Side-chain swaps in a minibinder against a DUF402 domain-containing protein

A phenylalanine sits on a strand of our target, a DUF402 domain-containing protein, just ahead of an unbroken run of aspartates and glutamates. A 94-residue minibinder lays two helices across this region and its surroundings. Every structure and outcome discussed here comes from computation, and none from measurement.

Target sequence: MPDETPTVPGTPVLVNFRKWDGREHWQEPTTYLGTDEHGVWLGMRRGTTFHRPGYEVVSQADSVKLASHGGWFATFNGPGHQIQTYVDITTIGDWSRSADGFVFTLVDLDLDIVREHDGRVFIDDEDEFADHQKLFGYPDDVIQAAERDCAYVFDAVGARAEPFSGRPDDWMTQLLADV

Starting binder sequence: MTPEEKKRRKRKLFLALRHAKEAALSEKDGKKKQRNNYSVLKAKQKVDHAKTLDELKALARETMRMFESYLGDKLPGDKTAQPHIKALKEVLAG

A model of the two together, with the target as the first chain:
Amino acid sequence: MPDETPTVPGTPVLVNFRKWDGREHWQEPTTYLGTDEHGVWLGMRRGTTFHRPGYEVVSQADSVKLASHGGWFATFNGPGHQIQTYVDITTIGDWSRSADGFVFTLVDLDLDIVREHDGRVFIDDEDEFADHQKLFGYPDDVIQAAERDCAYVFDAVGARAEPFSGRPDDWMTQLLADV
Amino acid sequence: MTPEEKKRRKRKLFLALRHAKEAALSEKDGKKKQRNNYSVLKAKQKVDHAKTLDELKALARETMRMFESYLGDKLPGDKTAQPHIKALKEVLAG
């Protein structure tokens, strides 16, 4: 079927994070920037409100985000944020249409990779991942994929392999030019 | 400290920091919220790399200060935070 992903820059895209049991997690309003070999690139301007049940956050920096082809979703922050790169380990996301744009739905699997501005890289929330394997009953193949994706992303971020090097800067330039 | 004792203390610290993150996210001021959330992240990193009992005790004190700062006057009556305060005191006691 035609156009299950956005094609026009500026099109609204809601990133709809879920937990394994189907409950709502972070809801992040973005705009489509473009598509390259790494996946679909999205933008969020400073001042954008995003939320999960019980919590609301106003973005303190511009960011570009990558809906990758795999089990991970990356955020690259502009100036003003303490974290330079934040990668959520997830299920492979699913695209759907909404009234005025698109929705990208994915299940957060709790593991995250963080790169600080000084280049330090670490994995966050391994204890939560272990707990949620039991609480939600992640199937073994989901656990194994999450561990492989986490290891891949950790190494790629640390090695500054694309898309974790210069490519996000190109998309940030586009975000900022689109005002 | 045995490996098992270290693991148990780290577990108490991680669970407390998981709850401290929830308290950090309840902050209404956007810049303060960002700063608080980052402090929790850094503390989790320090727990992960901690090797000595003295390091774990310092992190327990740091985590208790986070609860005091993020919850303020609400802390004494916050029933969800109190089990974590008790667990942190157990880390401090040895």
């Amino acid at each position: 079927m035609p156009d299950e992903t956005p094609t026009v820059p500026g099109t609204p895209v809601l990133v709809n994070f879920r937990k394994w049991d189907g409950r709502e997690h972070w809801q992040e309003p973005t705009t489509y920037l473009g598509t390259d070999e790494h996946g679909v690139w999205l933008g969020m301007r400073r001042g954008t409100t995003f939320h999960r049940p019980g919590y609301e956050v106003v973005s303190q920096a511009d960011s570009v985000k990558l809906a990758s082809h795999g089990g991970w979703f990356a955020t690259f922050n502009g100036p003003g944020h303490q974290i330079q790169t934040y990668v959520d380990i997830t299920t492979i996301g699913d695209w759907s249409r909404s009234a005025d744009g698109f929705v990208f739905t994915l299940v957060d699997l709790d593991l995250d990779i963080v790169r600080e501005h000084d280049g330090r890289v670490f994995i966050d929330d391994e204890d939560e991942f272990a707990d949620h394997q039991k609480l939600f009953g992640y199937p073994d193949d989901v656990i194994q994929a999450a561990e492989r994706d986490c290891a891949y992303v950790f190494d790629a971020v640390g090695a500054r392999a694309e898309p974790f090097s210069g490519r996000p800067d190109d998309w940030m330039t586009q975000l900022l030019a689109d005002v | 400290m045995t490996p098992e004792e270290k693991k148990r203390r780290k577990r108490k610290l991680f669970l407390a920091l998981r709850h401290a993150k929830e308290a950090a996210l309840s902050e209404k001021d956007g810049k303060k919220k960002q700063r608080n959330n980052y402090s929790v992240l850094k503390a989790k990193q320090k727990v992960d790399h901690a090797k000595t009992l003295d390091e774990l005790k310092a992190l327990a004190r740091e985590t208790m200060r986070m609860f005091e700062s993020y919850l303020g006057d609400k802390l004494p009556g916050d029933k969800t935070a109190q089990p974590h305060i008790k667990a942190l005191k157990e880390v401090l006691a040895g």

Binder helix 1 reaches from target D131 and D127 to R52 and Y55, while helix 2 crosses the target's G80 to I83 loop and that phenylalanine, F122. Each mutant is built on the best design so far, the incumbent, and compared with it. Swaps always refer to binder residues.

We begin with Q34L in helix 2. The glutamine rests against target Q60 and hydrogen-bonds to the backbone of G80. Predicted binding is much weaker, and the mutant cannot be placed reliably on the target. Leucine has similar bulk but no polar group, so the likely loss is the bond that ties this side chain to the target loop.

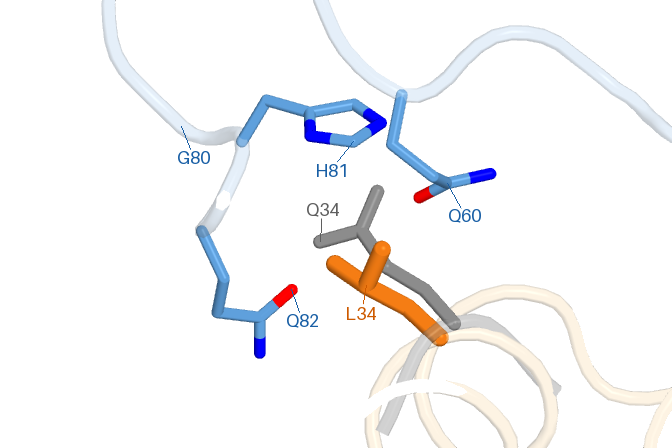
Q34L overlaid on the incumbent's pose, with the old side chain in gray, the new one in orange, and target Q60, G80, H81 and Q82 in blue. Only one of the repeated predictions is pictured each time, with dashes for its possible hydrogen bonds; the text follows the consensus of the predictions, so the two can differ.

K21R changes a helix 1 lysine that only grazes target D125. Computed binding goes down sharply, leaving no trustworthy model of the complex. The positive charge is kept, and so faint a contact does not explain the drop.

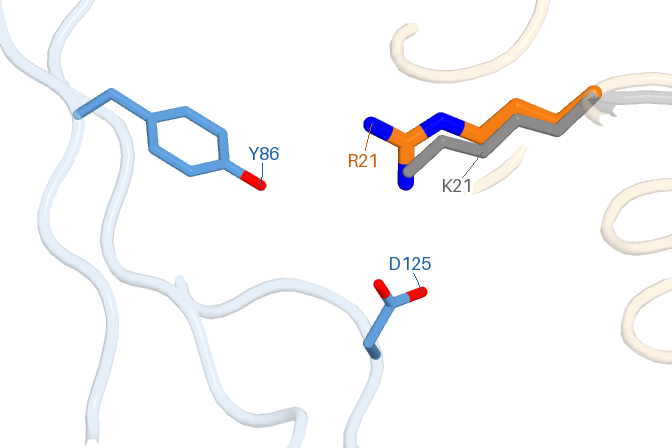
K21R superimposed on the incumbent's pose, near target Y86 and D125.

In helix 2, L41F replaces a leucine nestled against target I83, F122 and D124. Predicted binding is greatly reduced, and the binder's placement becomes uncertain. Both side chains are hydrophobic, which points to shape as the problem: a broad, rigid ring probably does not fit the space that leucine fills.

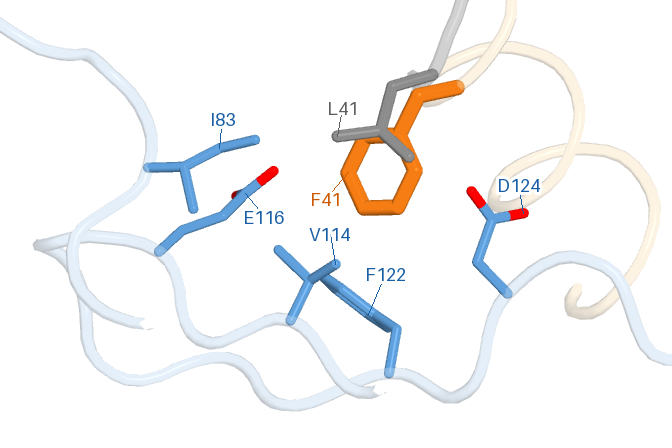
L41F among target I83, V114, E116, F122 and D124.

F14H alters the helix 1 ring that lies against target D127. The mutant has much weaker predicted binding and no dependable bound arrangement. Histidine is smaller and more polar than phenylalanine, so it may not supply the packing surface of a six-membered ring.

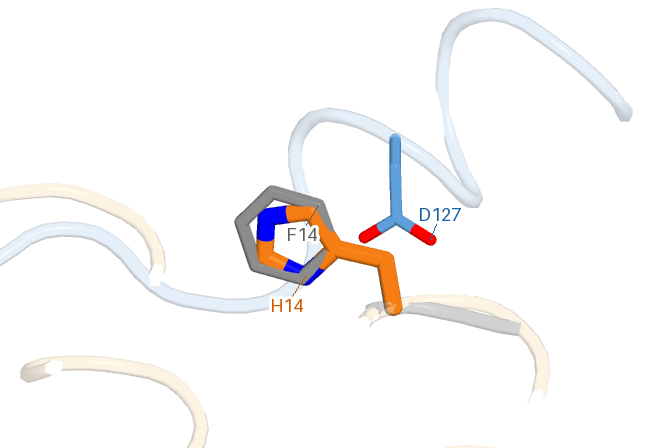
F14H laid onto the incumbent's pose beside target D127.

Y38W acts on a helix 2 tyrosine with two roles, packing against target Q82 and I83 and hydrogen-bonding to E116. Computed binding falls steeply, and the prediction offers no reliable complex. Tryptophan lacks the hydroxyl and has a wider ring system, so it plausibly gives up the bond while crowding the loop.

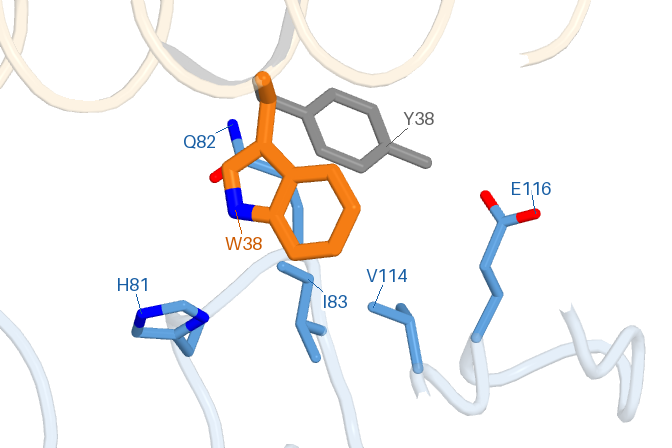
Y38W overlaid on the incumbent's pose, with target H81, Q82, I83, V114 and E116.

R18E reverses the charge of a helix 1 arginine that forms salt bridges with target D127 and D131. Predicted binding is far weaker, with no clear position for the binder. The likely cause is electrostatic, since a carboxylate facing this acidic target helix would turn attraction into repulsion. The starting design is still the incumbent.

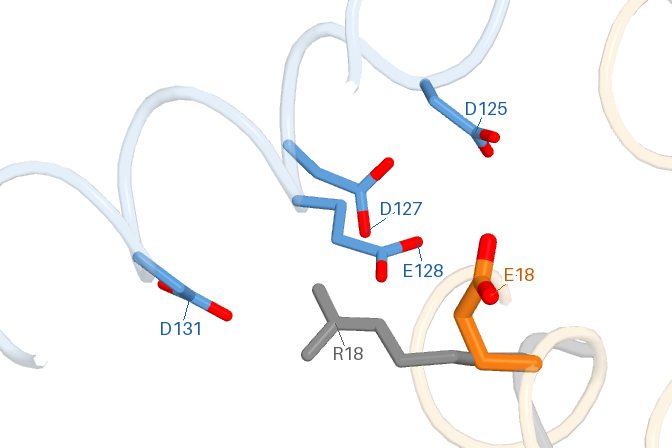
R18E placed on the incumbent's pose, with target D125, D127, E128 and D131.

R35Q exchanges a helix 2 arginine that just brushes target Q82. Predicted binding is much stronger. The new glutamine hydrogen-bonds to Q82, and over in helix 1, binder L25 gains packing against target W26. A shorter, neutral side chain may suit this polar loop and let the whole binder settle more closely. This mutant becomes the incumbent.

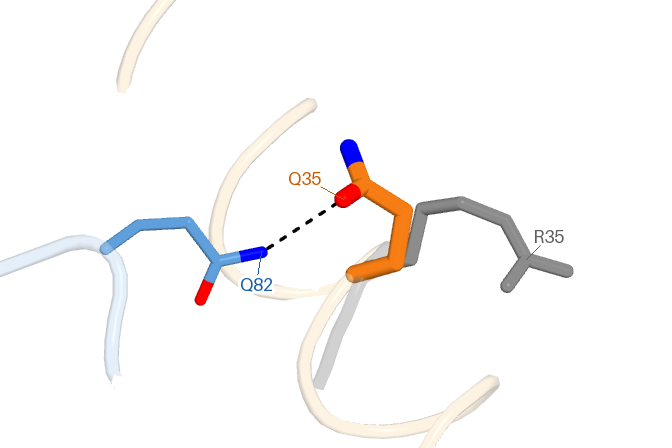
R35Q next to target Q82.

Farther along helix 2, D48K replaces an aspartate that sits close to another negative charge, target E126. Computed binding goes up. The lysine forms a salt bridge with E126 and a hydrogen bond to the backbone of target I123. Binder Q45 also bonds to that backbone, and binder Q34 now leans on target Q82. Turning a repulsion into an attraction is the probable source of the gain. The swap is carried forward together with R35Q.

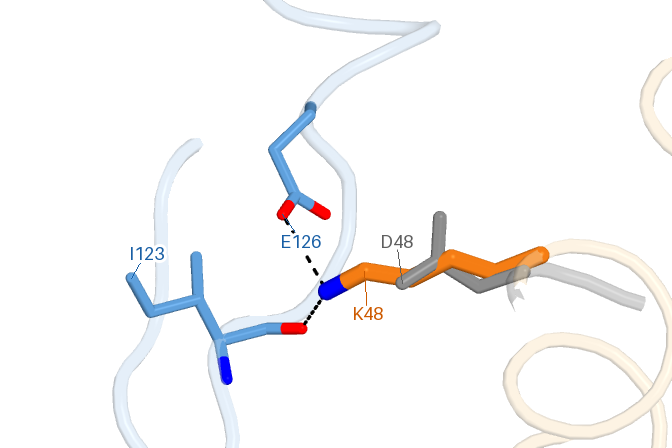
D48K with target I123 and E126.

R9H changes a helix 1 arginine that has no lasting contact with the target. Predicted binding is essentially unchanged, and the incumbent stays. The histidine finds no steady partner either. Notice that the hydrogen bond from binder Q35 to target Q82 disappears in this model at no evident cost, which suggests that this bond alone does not account for the benefit of R35Q.

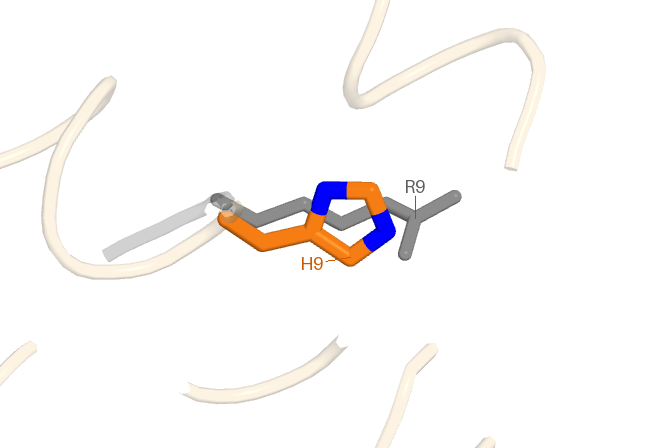
R9H, with no target residue near enough to draw.

Y38R returns to the helix 2 tyrosine that lies on target Q82 and I83 and bonds to E116. Predicted binding is sharply reduced, and the modelled complex is too uncertain to read. Arginine could in principle pair with E116, but it has no aromatic ring. Taken with Y38W, this suggests that the site favors tyrosine's particular combination of ring size and hydroxyl.

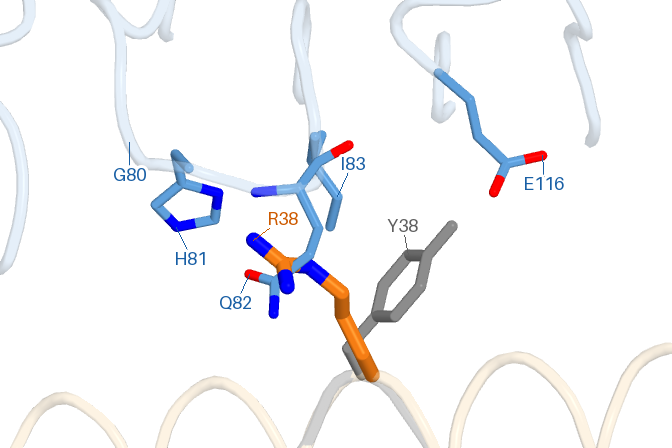
Y38R superimposed on the incumbent's pose, with target G80, H81, Q82, I83 and E116.

K48Y replaces the recently introduced helix 2 lysine, which engages target E126 and the I123 backbone. Computed binding goes down by a wide margin. The tyrosine merely skims E126 and keeps neither bond. With lysine ahead of both aspartate and tyrosine, it appears that avoiding negative charge is not enough here, and that a flexible, positive side chain contributes something of its own.

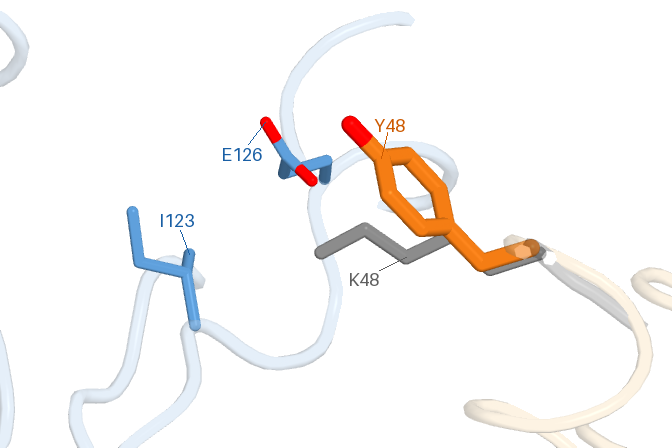
K48Y alongside target I123 and E126.

P76A lies in a binder loop, where the proline does not consistently touch the target. Predicted binding stays about level, and the swap is not kept. Alanine likewise remains out of the interface, which probably explains the tolerance. Binder Q34 loses its packing against target Q82 without an apparent penalty.

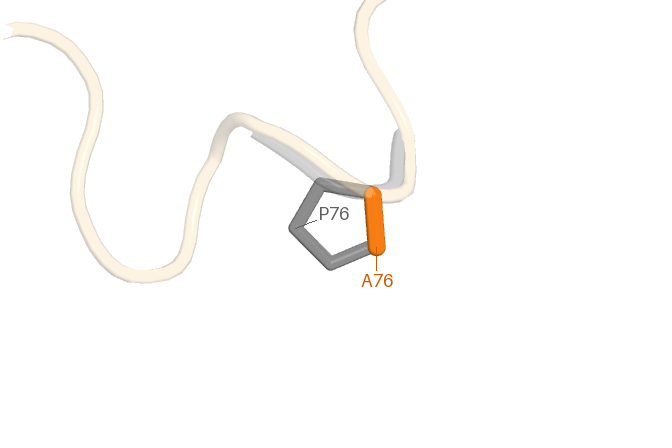
P76A, with no target residue within drawing range.

G94A adds a methyl group to the binder's C-terminal glycine, a loop residue without a stable target partner. There is no appreciable change in computed binding, so the incumbent holds. The alanine makes no steady contact either. Binder R18 picks up a salt bridge to target E128, a reminder that an extra contact in a model need not bring stronger predicted binding.

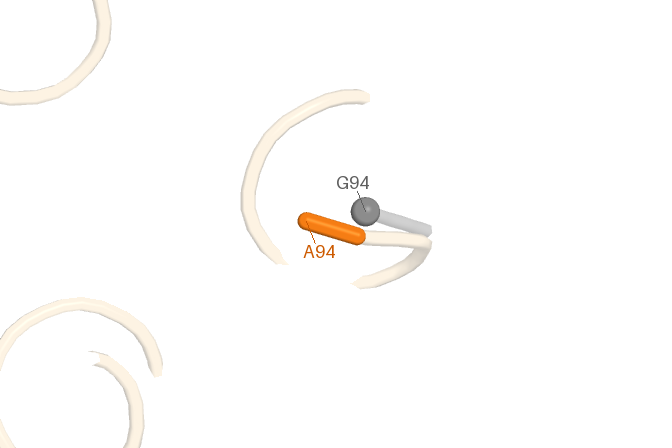
G94A, with no target residue close enough to show.

K44L swaps out a helix 2 lysine that forms salt bridges with target D124 and D125. The result is much weaker predicted binding, with no credible placement of the binder. Leucine cannot pair with either aspartate, and it would presumably put a nonpolar group against charges that need water or a counter-charge.

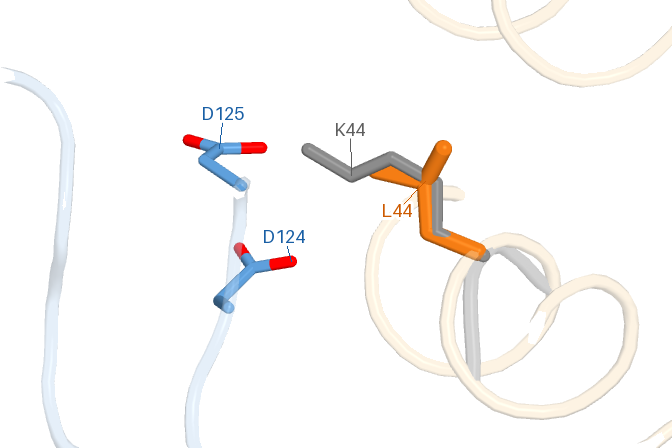
K44L laid onto the incumbent's pose, facing target D124 and D125.

K44Y puts a ring and a hydroxyl in place of the same lysine, the partner of target D124 and D125. Predicted binding is again greatly reduced, and the bound geometry is unresolved. Tyrosine can donate a hydrogen bond, but like leucine it is neutral. The simplest reading of both mutants is that this position depends on positive charge.

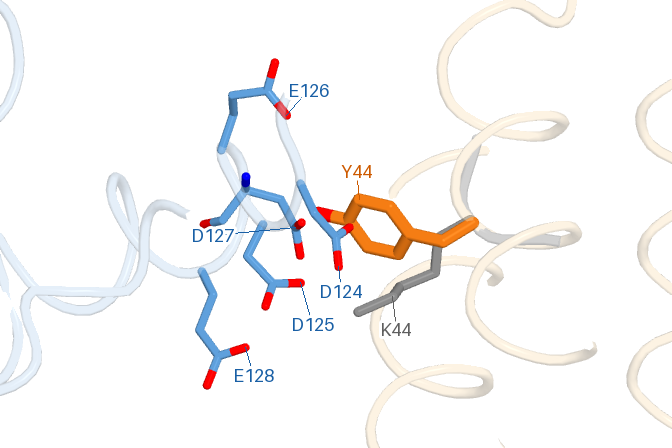
K44Y overlaid on the incumbent's pose, with target D124, D125, E126, D127 and E128.

F14Y adds a hydroxyl to the helix 1 phenylalanine resting on target D127. Predicted binding is about the same, and the incumbent keeps its phenylalanine. Tyrosine preserves the packing against D127, while binder R18 gains a hydrogen bond to that residue's backbone. Set beside F14H, this supports the idea that the six-membered ring is what matters.

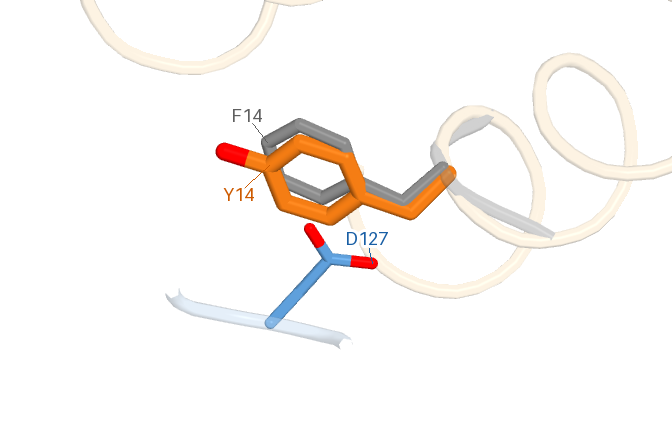
F14Y against target D127.

K31S shortens a helix 2 lysine that makes only glancing contact with target Q60. Computed binding holds roughly steady, so the swap is left behind. The serine's backbone hydrogen-bonds to Q60, and binder K33 gains packing against target V57. Because the new bond uses the main chain, the side chain at this position may matter little.

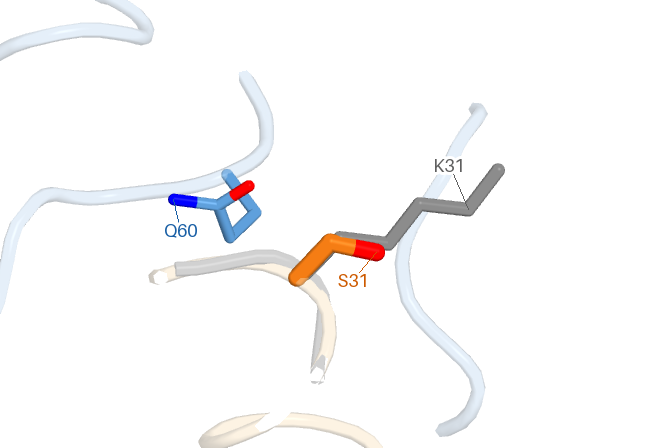
K31S beside target Q60.

The best design overall is the starting sequence with R35Q and D48K. Its predicted binding is much stronger than that of the start, and its interface is modelled with confidence.

Best binder sequence: MTPEEKKRRKRKLFLALRHAKEAALSEKDGKKKQQNNYSVLKAKQKVKHAKTLDELKALARETMRMFESYLGDKLPGDKTAQPHIKALKEVLAG

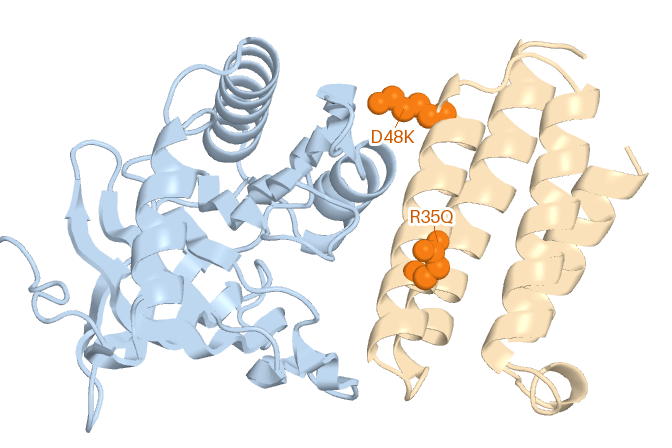
The whole complex, with the target in pale blue, the binder in pale orange, and the side chains changed by R35Q and D48K as orange spheres.

What, then, does this target want from a binder? Along its acidic stretch, the predictions favor positive side chains: binder R18 against target D127 and D131, binder K44 against D124 and D125, and binder K48 against E126. For packing, they favor leucine at binder position 41, over target I83 and F122, and tyrosine at 38, where it also reaches target E116. Binder position 14 accepts phenylalanine or tyrosine. Facing the target's G80 to Q82 segment, they favor neutral, hydrogen-bonding glutamines at binder positions 34 and 35. Binder R11, E22, L25, K33, K42 and Q45 also contact the target, but no mutant tests them.

The predictions argue against negative charge opposite the acidic stretch, neutral replacements for the lysines paired with it, and a nonpolar side chain at binder position 34. They also call for care with swaps that look conservative, since histidine at 14, arginine at 21, tryptophan at 38 and phenylalanine at 41 all greatly weaken computed binding. Binder positions 9, 31, 76 and 94 tolerate the swaps tried but gain nothing clear from them.